# Side chains at a nanobody–hydrolase interface

The target was an alpha/beta hydrolase from Brevundimonas.

Target sequence: MSETFIQSTPHGDVTLEFDDDEQVIVWSPAGVKVGELTHREVDEDEPMVRLITHIFLEGEGGRYQGAGVMKRALVELQAYGYRMLCRPDDGISRDDGSHLTQDAPRFFARMESRGLVGRFG

Starting nanobody, numbered sequentially rather than by an antibody scheme: QVQLQESGGGLVQAGGSLRLSCAASGSISGVGARGWYRQAPGKQRELVAAILGLGKTYYANSVKGRFTISRDNAANTVYLQMNSLKPEDTAVYYCNVRRYLTVYSPEDYWGQGTQVTVSS

Here is the predicted structure of the unmutated complex.
């Protein structure tokens, strides 16, 4: 079962799709995947505490960046009962085809200052 | 303001079953993680089962395969089906609703608790 939210951007409305597979998928107005946020549990005794493993919004040349899309994803995940953490470094950006926004360190710093993400470790 | 009311506790022999209910009222509608915790005398409250806002479920290792959490969003109610009960399941069971405004500051709401006693 999935839930969706619409987020307006200067380049059209994107759809954030939340499901119980530990991911949020971002769809362009034309229905093309343009980004995602994935997360996993880090302690079987605290399943609501999640480590962000992959985050990007690079599809269609990154045109949907800077419009609060991933902020919205974090807000909704926390409303669903997840406590979202990230690693101090960005192992997220270096590996499995993942691409962070160009402002990834700045994005996490802003989200941390708002209490929307915490540090893992 | 959210209010939670547990029901369905009681005395049961080992091997038996109980179904707990947690009805929510007030300003909550379909949000947050819903959970069951339990506390035996002299012990800390521990997570038993949770169902998150997206429907993902979690169970403590001690209850996996025996307990099932489920929800009815139309009735704003969460259930805990407890099968194959053991004396060590004896505790006060609390339901909980949780969501986060910040990662450091959860919004927690707790029920009053319902006693489950499993005799040998």
């Amino acid at each position: 079962m999935s839930e969706t939210f619409i987020q307006s951007t200067p380049h059209g409305d994107v759809t954030l799709e939340f499901d119980d597979d530990e991911q949020v998928i971002v769809w362009s107005p034309a229905g093309v995947k343009v980004g995602e946020l994935t997360h996993r549990e880090v302690d079987e005794d605290e399943p609501m505490v999640r480590l962000i493993t992959h985050i990007f919004l690079e599809g269609e040349g990154g045109r949907y960046q800077g419009a609060g899309v991933m902020k919205r994803a974090l807000v909704e995940l926390q409303a669903y009962g997840y406590r979202m953490l990230c690693r101090p470094d960005d192992g997220i950006s270096r590996d499995d085809g993942s691409h962070l926004t160009q402002d990834a360190p700045r994005f996490f710093a802003r989200m941390e200052s708002r209490g929307l993400v915490g540090r893992f470790g | 303001q959210v209010q939670l009311q547990e029901s369905g506790g009681g005395l049961v022999q080992a091997g038996g079953s109980l179904r707990l209910s947690c009805a929510a009222s007030g300003s909550i509608s379909g949000v947050g993680a819903r959970g069951w915790y339990r506390q035996a005398p002299g012990k800390q409250r521990e997570l038993v089962a949770a169902i998150l806002g997206l429907g993902k479920t979690y169970y403590a290792n001690s209850v996996k395969g025996r307990f099932t959490i489920s929800r009815d969003n139309a009735a704003n109610t969460v259930y805990l089906q407890m099968n194959s009960l053991k004396p060590e399941d004896t505790a006060v069971y609390y339901c909980n609703v949780r969501r986060y405004l910040t990662v450091y500051s959860p919004e927690d709401y707790w029920g009053q608790g319902t006693q489950v006693t499993v005799s040998s």

All structures and binding outcomes here were predicted by computation, and none was measured.

## CDR2 and its neighbouring loops

The first variant was Ala33→Glu/Tyr58→Ile/Arg99→Met. In the binder, Ala33 had shared a backbone hydrogen bond with target Tyr80, Tyr58 had rested on target Pro47 and hydrogen-bonded to Arg50, and Arg99 had only grazed the target. In silico, these substitutions were predicted to lower affinity greatly. No reliable bound structure emerged, so the cause was uncertain, though a charge at position 33 or the lost ring at 58 may have contributed.

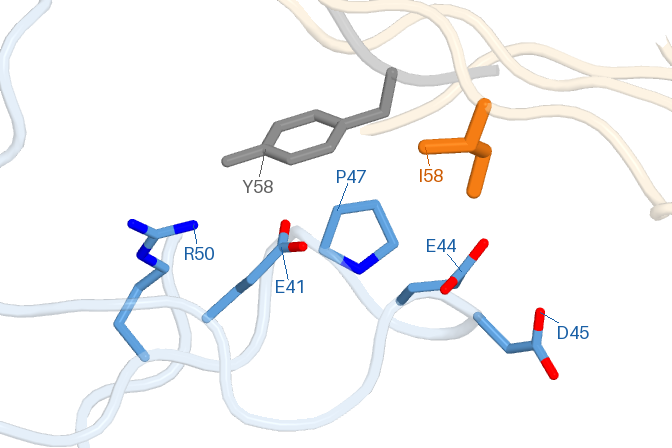
Tyr58→Ile near target Glu44, Pro47 and Arg50, with the old side chain in gray, the new one in orange and target residues in blue. Here and below, any dashes link polar atoms that lie close in one sampled model; the text counts only contacts that most of the models share.

Tyr58→Asn/Tyr104→Thr replaced the same ring on target Pro47, along with a CDR3 tyrosine that had lightly touched target Arg83, Glu112, Gly118 and Arg119. Predicted recognition of the target was poorer than in the starting design. The complex could not be modelled with confidence, but asparagine plausibly covered the proline less well than a flat ring.

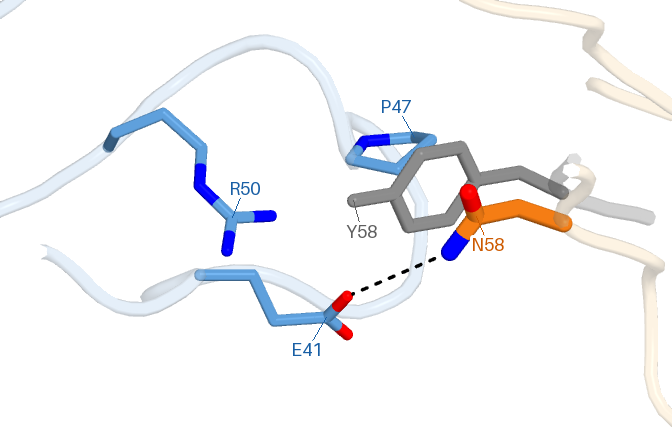
Tyr58→Asn beside target Glu41, Pro47 and Arg50.

Leu52→Asp/Gly53→Arg altered adjacent CDR2 residues. Leu52 had lain against target Met48 and Tyr82, while Gly53 had bonded backbone to backbone with target Tyr80. Edited this way, the binder was expected to bind far less strongly, and the starting design was kept. With no dependable structure to inspect, one possible reason was the cost of stripping water from aspartate against a largely nonpolar patch.

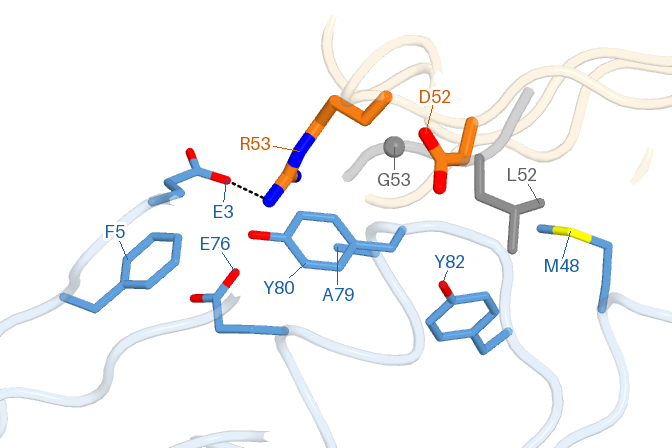
Leu52→Asp/Gly53→Arg among target Glu3, Met48, Tyr80 and Tyr82.

## Around target residues 78 to 83

Ala33→Val/Tyr100→Trp involved the alanine bonded to target Tyr80 and a CDR3 tyrosine that had covered target Gln78, Gly81, Tyr82 and Arg83, with a backbone hydrogen bond to Gln78. This variant was predicted to show stronger binding, and it became the best design so far.

Val33 now nestled against target Met48 and Gly81. Trp100 lay across target Gln78, Gly81 and Arg83 and hydrogen-bonded to the Gly81 backbone. Elsewhere, binder Tyr58 gained a bond to the backbone of target Pro47, and binder Tyr104 settled on target Gly118. Glycine leaves its backbone accessible, so the two larger side chains may have fitted around Gly81 more closely, although their contributions could not be separated.

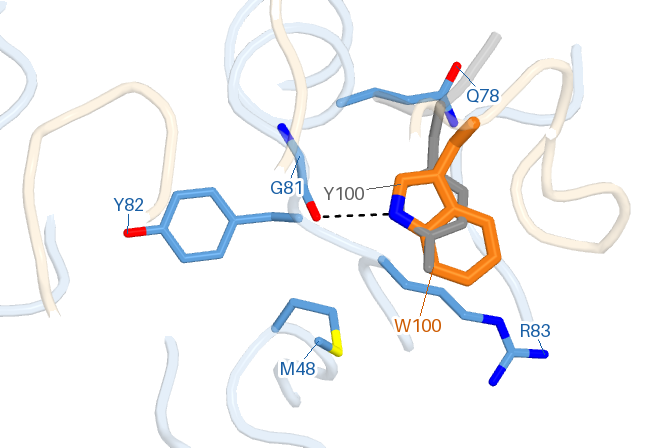
Tyr100→Trp with target Gln78, Gly81, Tyr82 and Arg83.

Gly32→Ala/Val103→Leu was made on this new background. Gly32 had brushed target residues 79 to 81. Val103 had made backbone hydrogen bonds to target Arg83 and Gly115 while fitting against Gly115, Val117 and Gly118. After these substitutions, the binder was predicted to hold the target far more loosely. Its placement was uncertain, but a longer side chain at 103 could have pushed those backbone bonds apart.

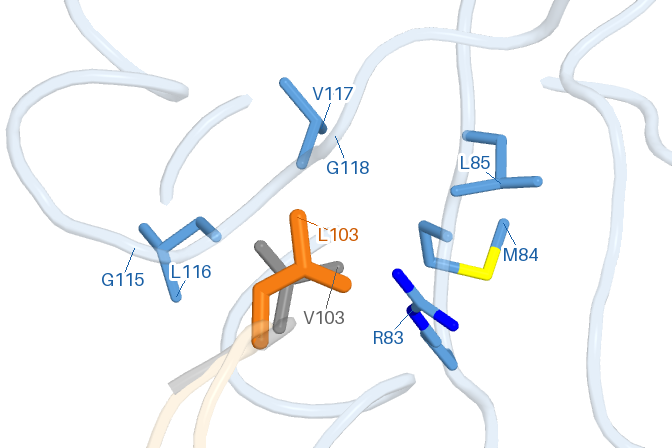
Val103→Leu near target Arg83, Gly115, Val117 and Gly118.

In Leu54→Trp/Tyr58→Asn, the original leucine had contacted target Glu3, Phe18 and Tyr80, and the tyrosine had engaged target Pro47 and Arg50. The variant's computed affinity sank far below that of the best design so far. No trustworthy geometry showed whether tryptophan was too bulky, and Asn58 had already appeared in one unfavourable pair.

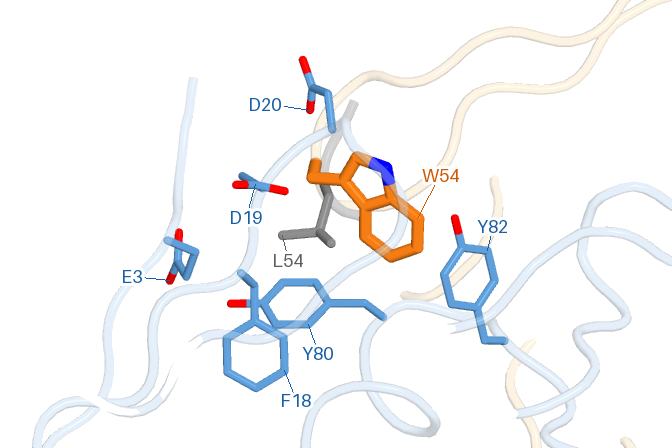
Leu54→Trp with target Glu3, Phe18 and Tyr80.

Gly32→Pro/Trp100→Phe changed the glycine skirting target residues 79 to 81 and the tryptophan bonded to target Gly81. In silico, the pair was expected to reduce affinity sharply. The binding mode was unresolved, and chemistry offered two possible reasons: proline restricts a loop's backbone, and phenylalanine lacks tryptophan's hydrogen-bond donor.

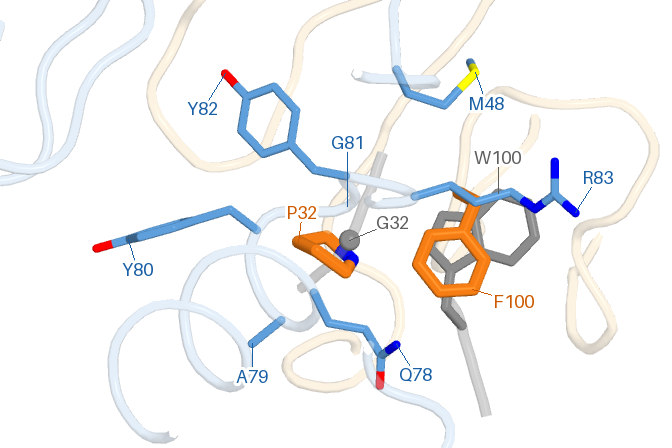
Gly32→Pro/Trp100→Phe laid onto the earlier design's pose, beside target Gln78, Tyr80, Gly81 and Arg83.

## The Pro47–Met48 patch and the Gly115 loop of the target

Val33→Ala/Lys56→Gly shortened the valine touching target Met48 and Gly81 and removed a lysine bonded to the backbone of target Asp20. Modelled recognition was poorer than in the best design so far. Both new residues made only glancing contact, binder Tyr58 lost its hydrogen bonds, and binder Tyr104 left target Gly118. A new contact between binder Val31 and target Tyr80 apparently did not compensate.

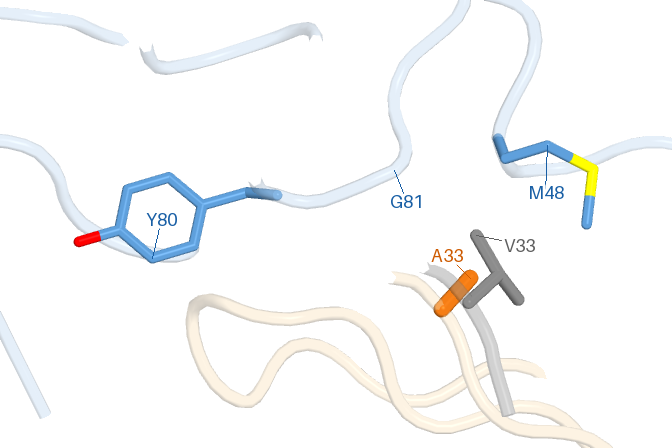
Val33→Ala beside target Met48, Tyr80 and Gly81.

Leu52→Ile/Thr102→Val made conservative changes where the binder had met target Met48 and Tyr82 through Leu52, and target Gly115 through Thr102. With these edits, it was predicted to bind less strongly. Val102 kept the Gly115 contact, but Ile52 exchanged Met48 for target Tyr80. Binder Leu54 also left target Phe18, and binder Tyr58 lost its hydrogen bonds, suggesting that branching nearer the backbone at 52 may have shifted CDR2.

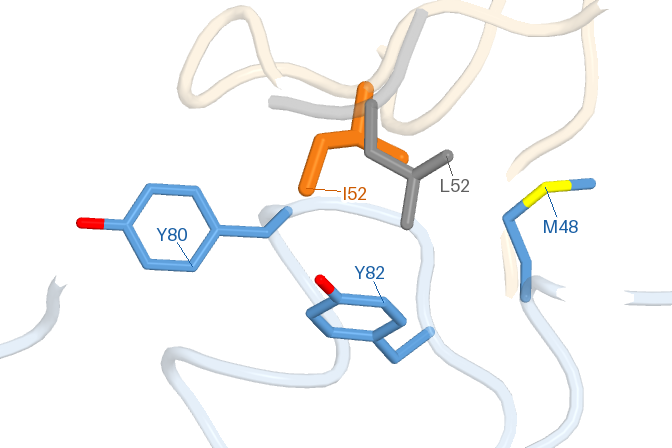
Leu52→Ile among target Met48, Tyr80 and Tyr82.

Tyr58→Met/Val103→Gln replaced the ring on target Pro47 and the valine against target Gly115, Val117 and Gly118. The variant was expected to show much weaker binding than the best design so far. No convincing complex was obtained, but flexible chains were perhaps poor substitutes for a rigid ring and a compact nonpolar group.

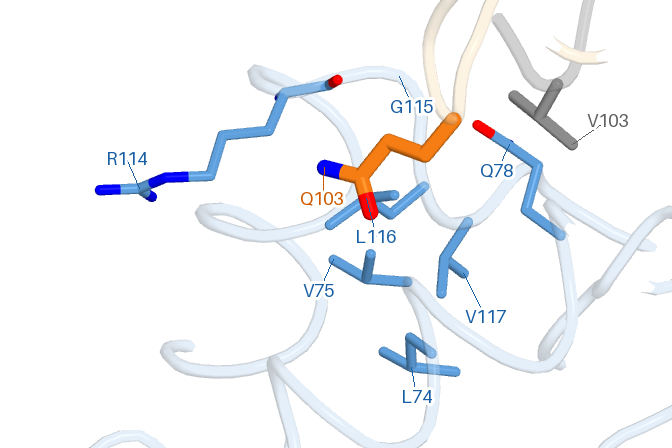
Val103→Gln superimposed on the earlier design's pose, near target Gln78, Gly115 and Val117.

Gly53→His/Tyr58→Gln/Thr102→Ile affected the backbone partner of target Tyr80, the ring beside target Pro47 and Arg50, and the threonine on target Gly115. Afterwards, the binder's predicted hold on the target was far looser. Its contacts could not be assigned, although the result again fitted a preference for an aromatic residue at 58.

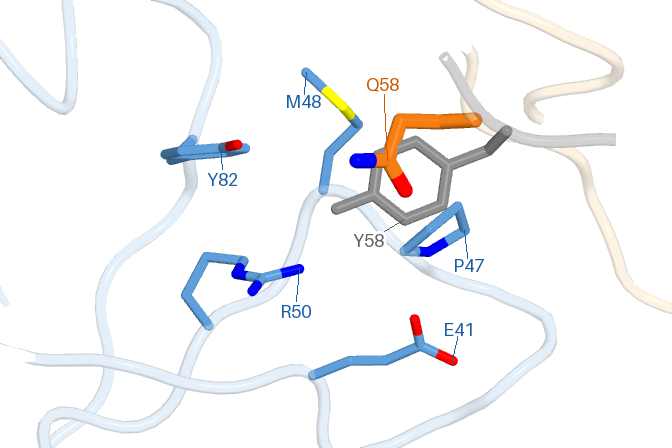
Tyr58→Gln with target Pro47, Met48 and Arg50.

Leu52→Phe/Gly53→Arg was also built on the design carrying Val33 and Trp100. There, Leu52 had touched target Met48 and Tyr82, and Gly53 had bonded to the backbone of target Tyr80. Computed affinity rose above that of the best design so far, and both substitutions were carried forward.

Phe52 reached target Pro47 as well as Met48 and Tyr82, while Arg53 lay along target Tyr80 and formed a salt bridge with Glu3. Binder Tyr58 traded its earlier hydrogen bonds for one to the backbone of target Glu44, a residue that binder Asn61 also engaged. Broader nonpolar contact and the charge pair could each have helped. Since Arg53 was tolerated here, aspartate became the likelier problem in Leu52→Asp/Gly53→Arg.

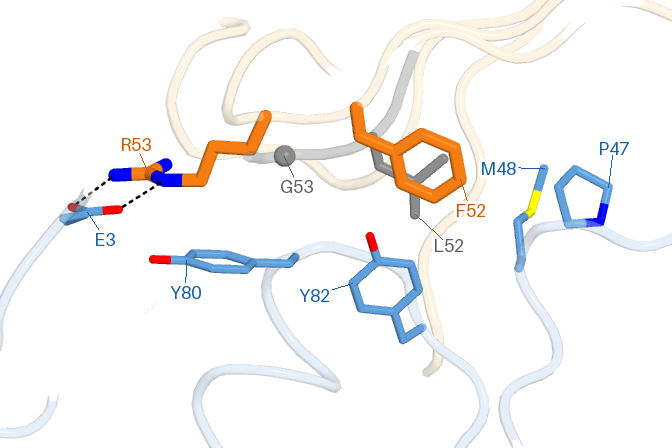
Leu52→Phe/Gly53→Arg with target Glu3, Pro47, Met48, Tyr80 and Tyr82.

## Across the three binding loops

Before Leu54→Ile/Val103→Leu/Tyr104→Leu, Leu54 had contacted target Ser2, Glu3, Phe18, Asp19 and Tyr80. Val103 had sat against target Arg83 and the Gly115 loop, and Tyr104 had hydrogen-bonded to target Glu112. In silico, the substitutions were predicted to lower affinity steeply. No bound arrangement was credible enough to explain this, but leucine could not reproduce the tyrosine's side-chain bond, and the altered shapes at 54 and 103 may have fitted poorly.

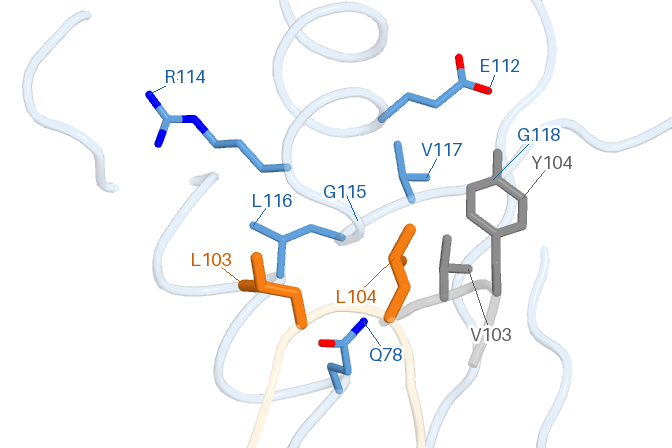
Val103→Leu/Tyr104→Leu laid onto the earlier design's pose, near target Glu112, Gly115 and Gly118.

Val31→Phe/Arg53→Gly/Tyr58→His changed a valine with no consistent target contact, the arginine paired with target Glu3, and the tyrosine on target Pro47 and Glu44. Predicted recognition improved, making this the best design so far.

His58 preserved both the Pro47 contact and the bond to the Glu44 backbone, as suited a polar aromatic ring. Gly53 recovered its backbone bond to target Tyr80, and binder Phe52 extended to target Gly81. Phe31 found no lasting partner. CDR2 may have seated more closely, but the contacts did not establish which substitution was responsible.

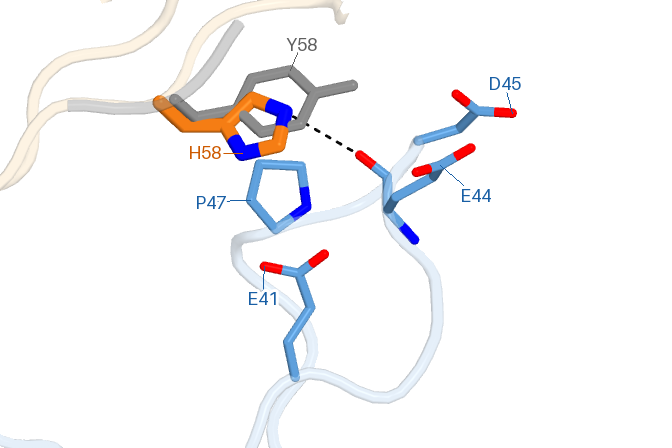
Tyr58→His beside target Glu41, Glu44, Asp45 and Pro47.

Trp100→Gln/Val103→Asp replaced the CDR3 residues that together had covered target Gln78, Gly81, Arg83 and the Gly115 loop. So edited, the binder was expected to bind much less strongly. The new contacts remained unknown. Loss of nonpolar surface was a plausible cause, and any attraction between aspartate and target Arg83 seemed insufficient to offset it.

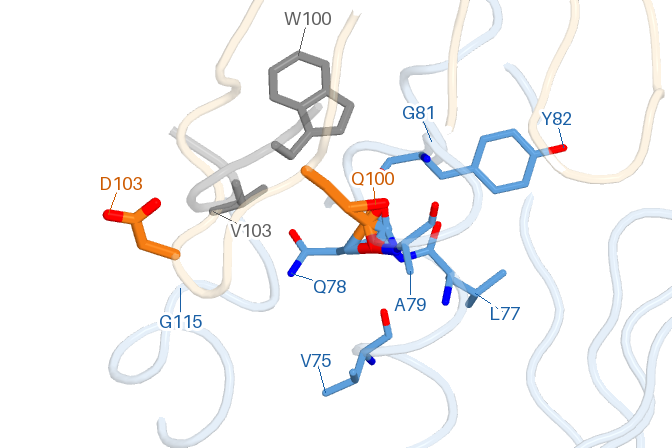
Trp100→Gln/Val103→Asp near target Gln78, Gly81 and Gly115.

In Val33→Asn/Leu54→Ile/Lys56→Asp, the old valine had met target Met48 and Gly81, and the leucine had lain by target Phe18 and Tyr80. The lysine had formed a salt bridge with target Glu22, close to the like charge of Arg50. The variant was predicted to show far weaker binding than the best design so far. Without a reliable structure, repulsion from Glu22, a polar group against Met48 and altered branching at 54 all remained possible causes.

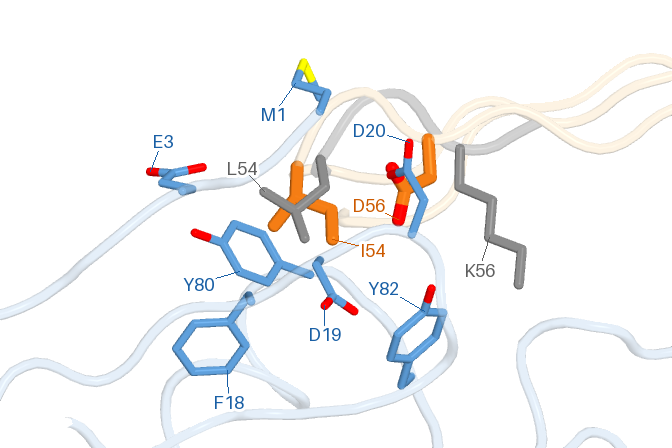
Leu54→Ile/Lys56→Asp with target Glu3, Phe18, Asp20 and Tyr80.

Phe52→Leu/Gly53→Arg exchanged the ring spanning target Pro47, Met48, Gly81 and Tyr82, and the glycine bonded to target Tyr80. After these substitutions, the binder was predicted to hold on more loosely than the best design so far. Leu52 touched Met48, Tyr80 and Tyr82 but missed Pro47 and Gly81. Arg53 kept the backbone bond without forming a salt bridge, and binder His58 lost its bond to target Glu44. This suggested that phenylalanine had mattered more than arginine in their earlier pairing, though neither was tested alone.

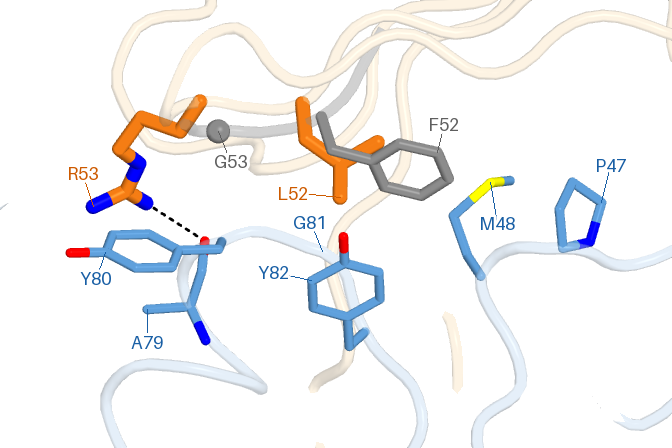
Phe52→Leu/Gly53→Arg among target Pro47, Met48, Tyr80 and Tyr82.

## The whole interface

The best design overall carried Val31→Phe/Ala33→Val/Leu52→Phe/Tyr58→His/Tyr100→Trp. Its interface was modelled with confidence, and its predicted binding was far better than that of the starting nanobody.

Final sequence: QVQLQESGGGLVQAGGSLRLSCAASGSISGFGVRGWYRQAPGKQRELVAAIFGLGKTHYANSVKGRFTISRDNAANTVYLQMNSLKPEDTAVYYCNVRRWLTVYSPEDYWGQGTQVTVSS

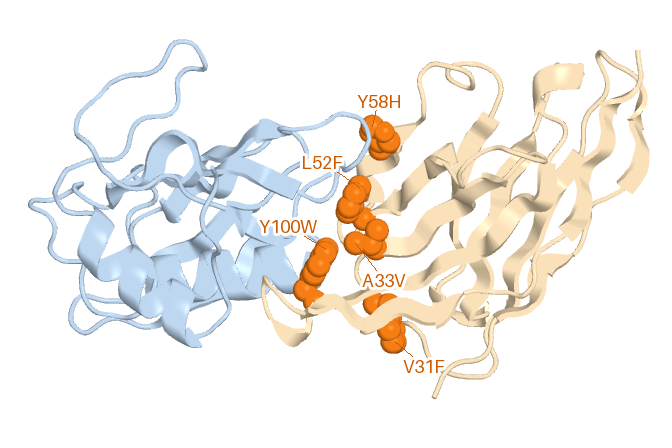
The final complex, with the target in pale blue, the binder in pale orange and side chains that differ from the start as orange spheres.

The predictions favoured a binder that covered target Pro47, Met48 and residues 78 to 83 with nonpolar and aromatic side chains: valine at 33, phenylalanine at 52 and tryptophan at 100, the last also bonding to the backbone of target Gly81. At binder position 58 they favoured a ring able to hydrogen-bond, either histidine or tyrosine. Position 53 accepted glycine, or arginine alongside Phe52.

Around this core, the favoured binder kept Leu54 against target Phe18 and Tyr80, Lys56 near target Glu22, and a compact Val103 whose backbone bonded to target Arg83 and Gly115, flanked by Thr102 and Tyr104.

The predictions disfavoured variants with polar or acidic residues at 33, aspartate or isoleucine at 52, nonaromatic residues at 58, or any tested replacement of Gly32, Leu54, Lys56 or Val103. Because every substitution came with others, these preferences were inferred from combinations, and the best supported were the recurring ones: a ring at 58 and valine at 103.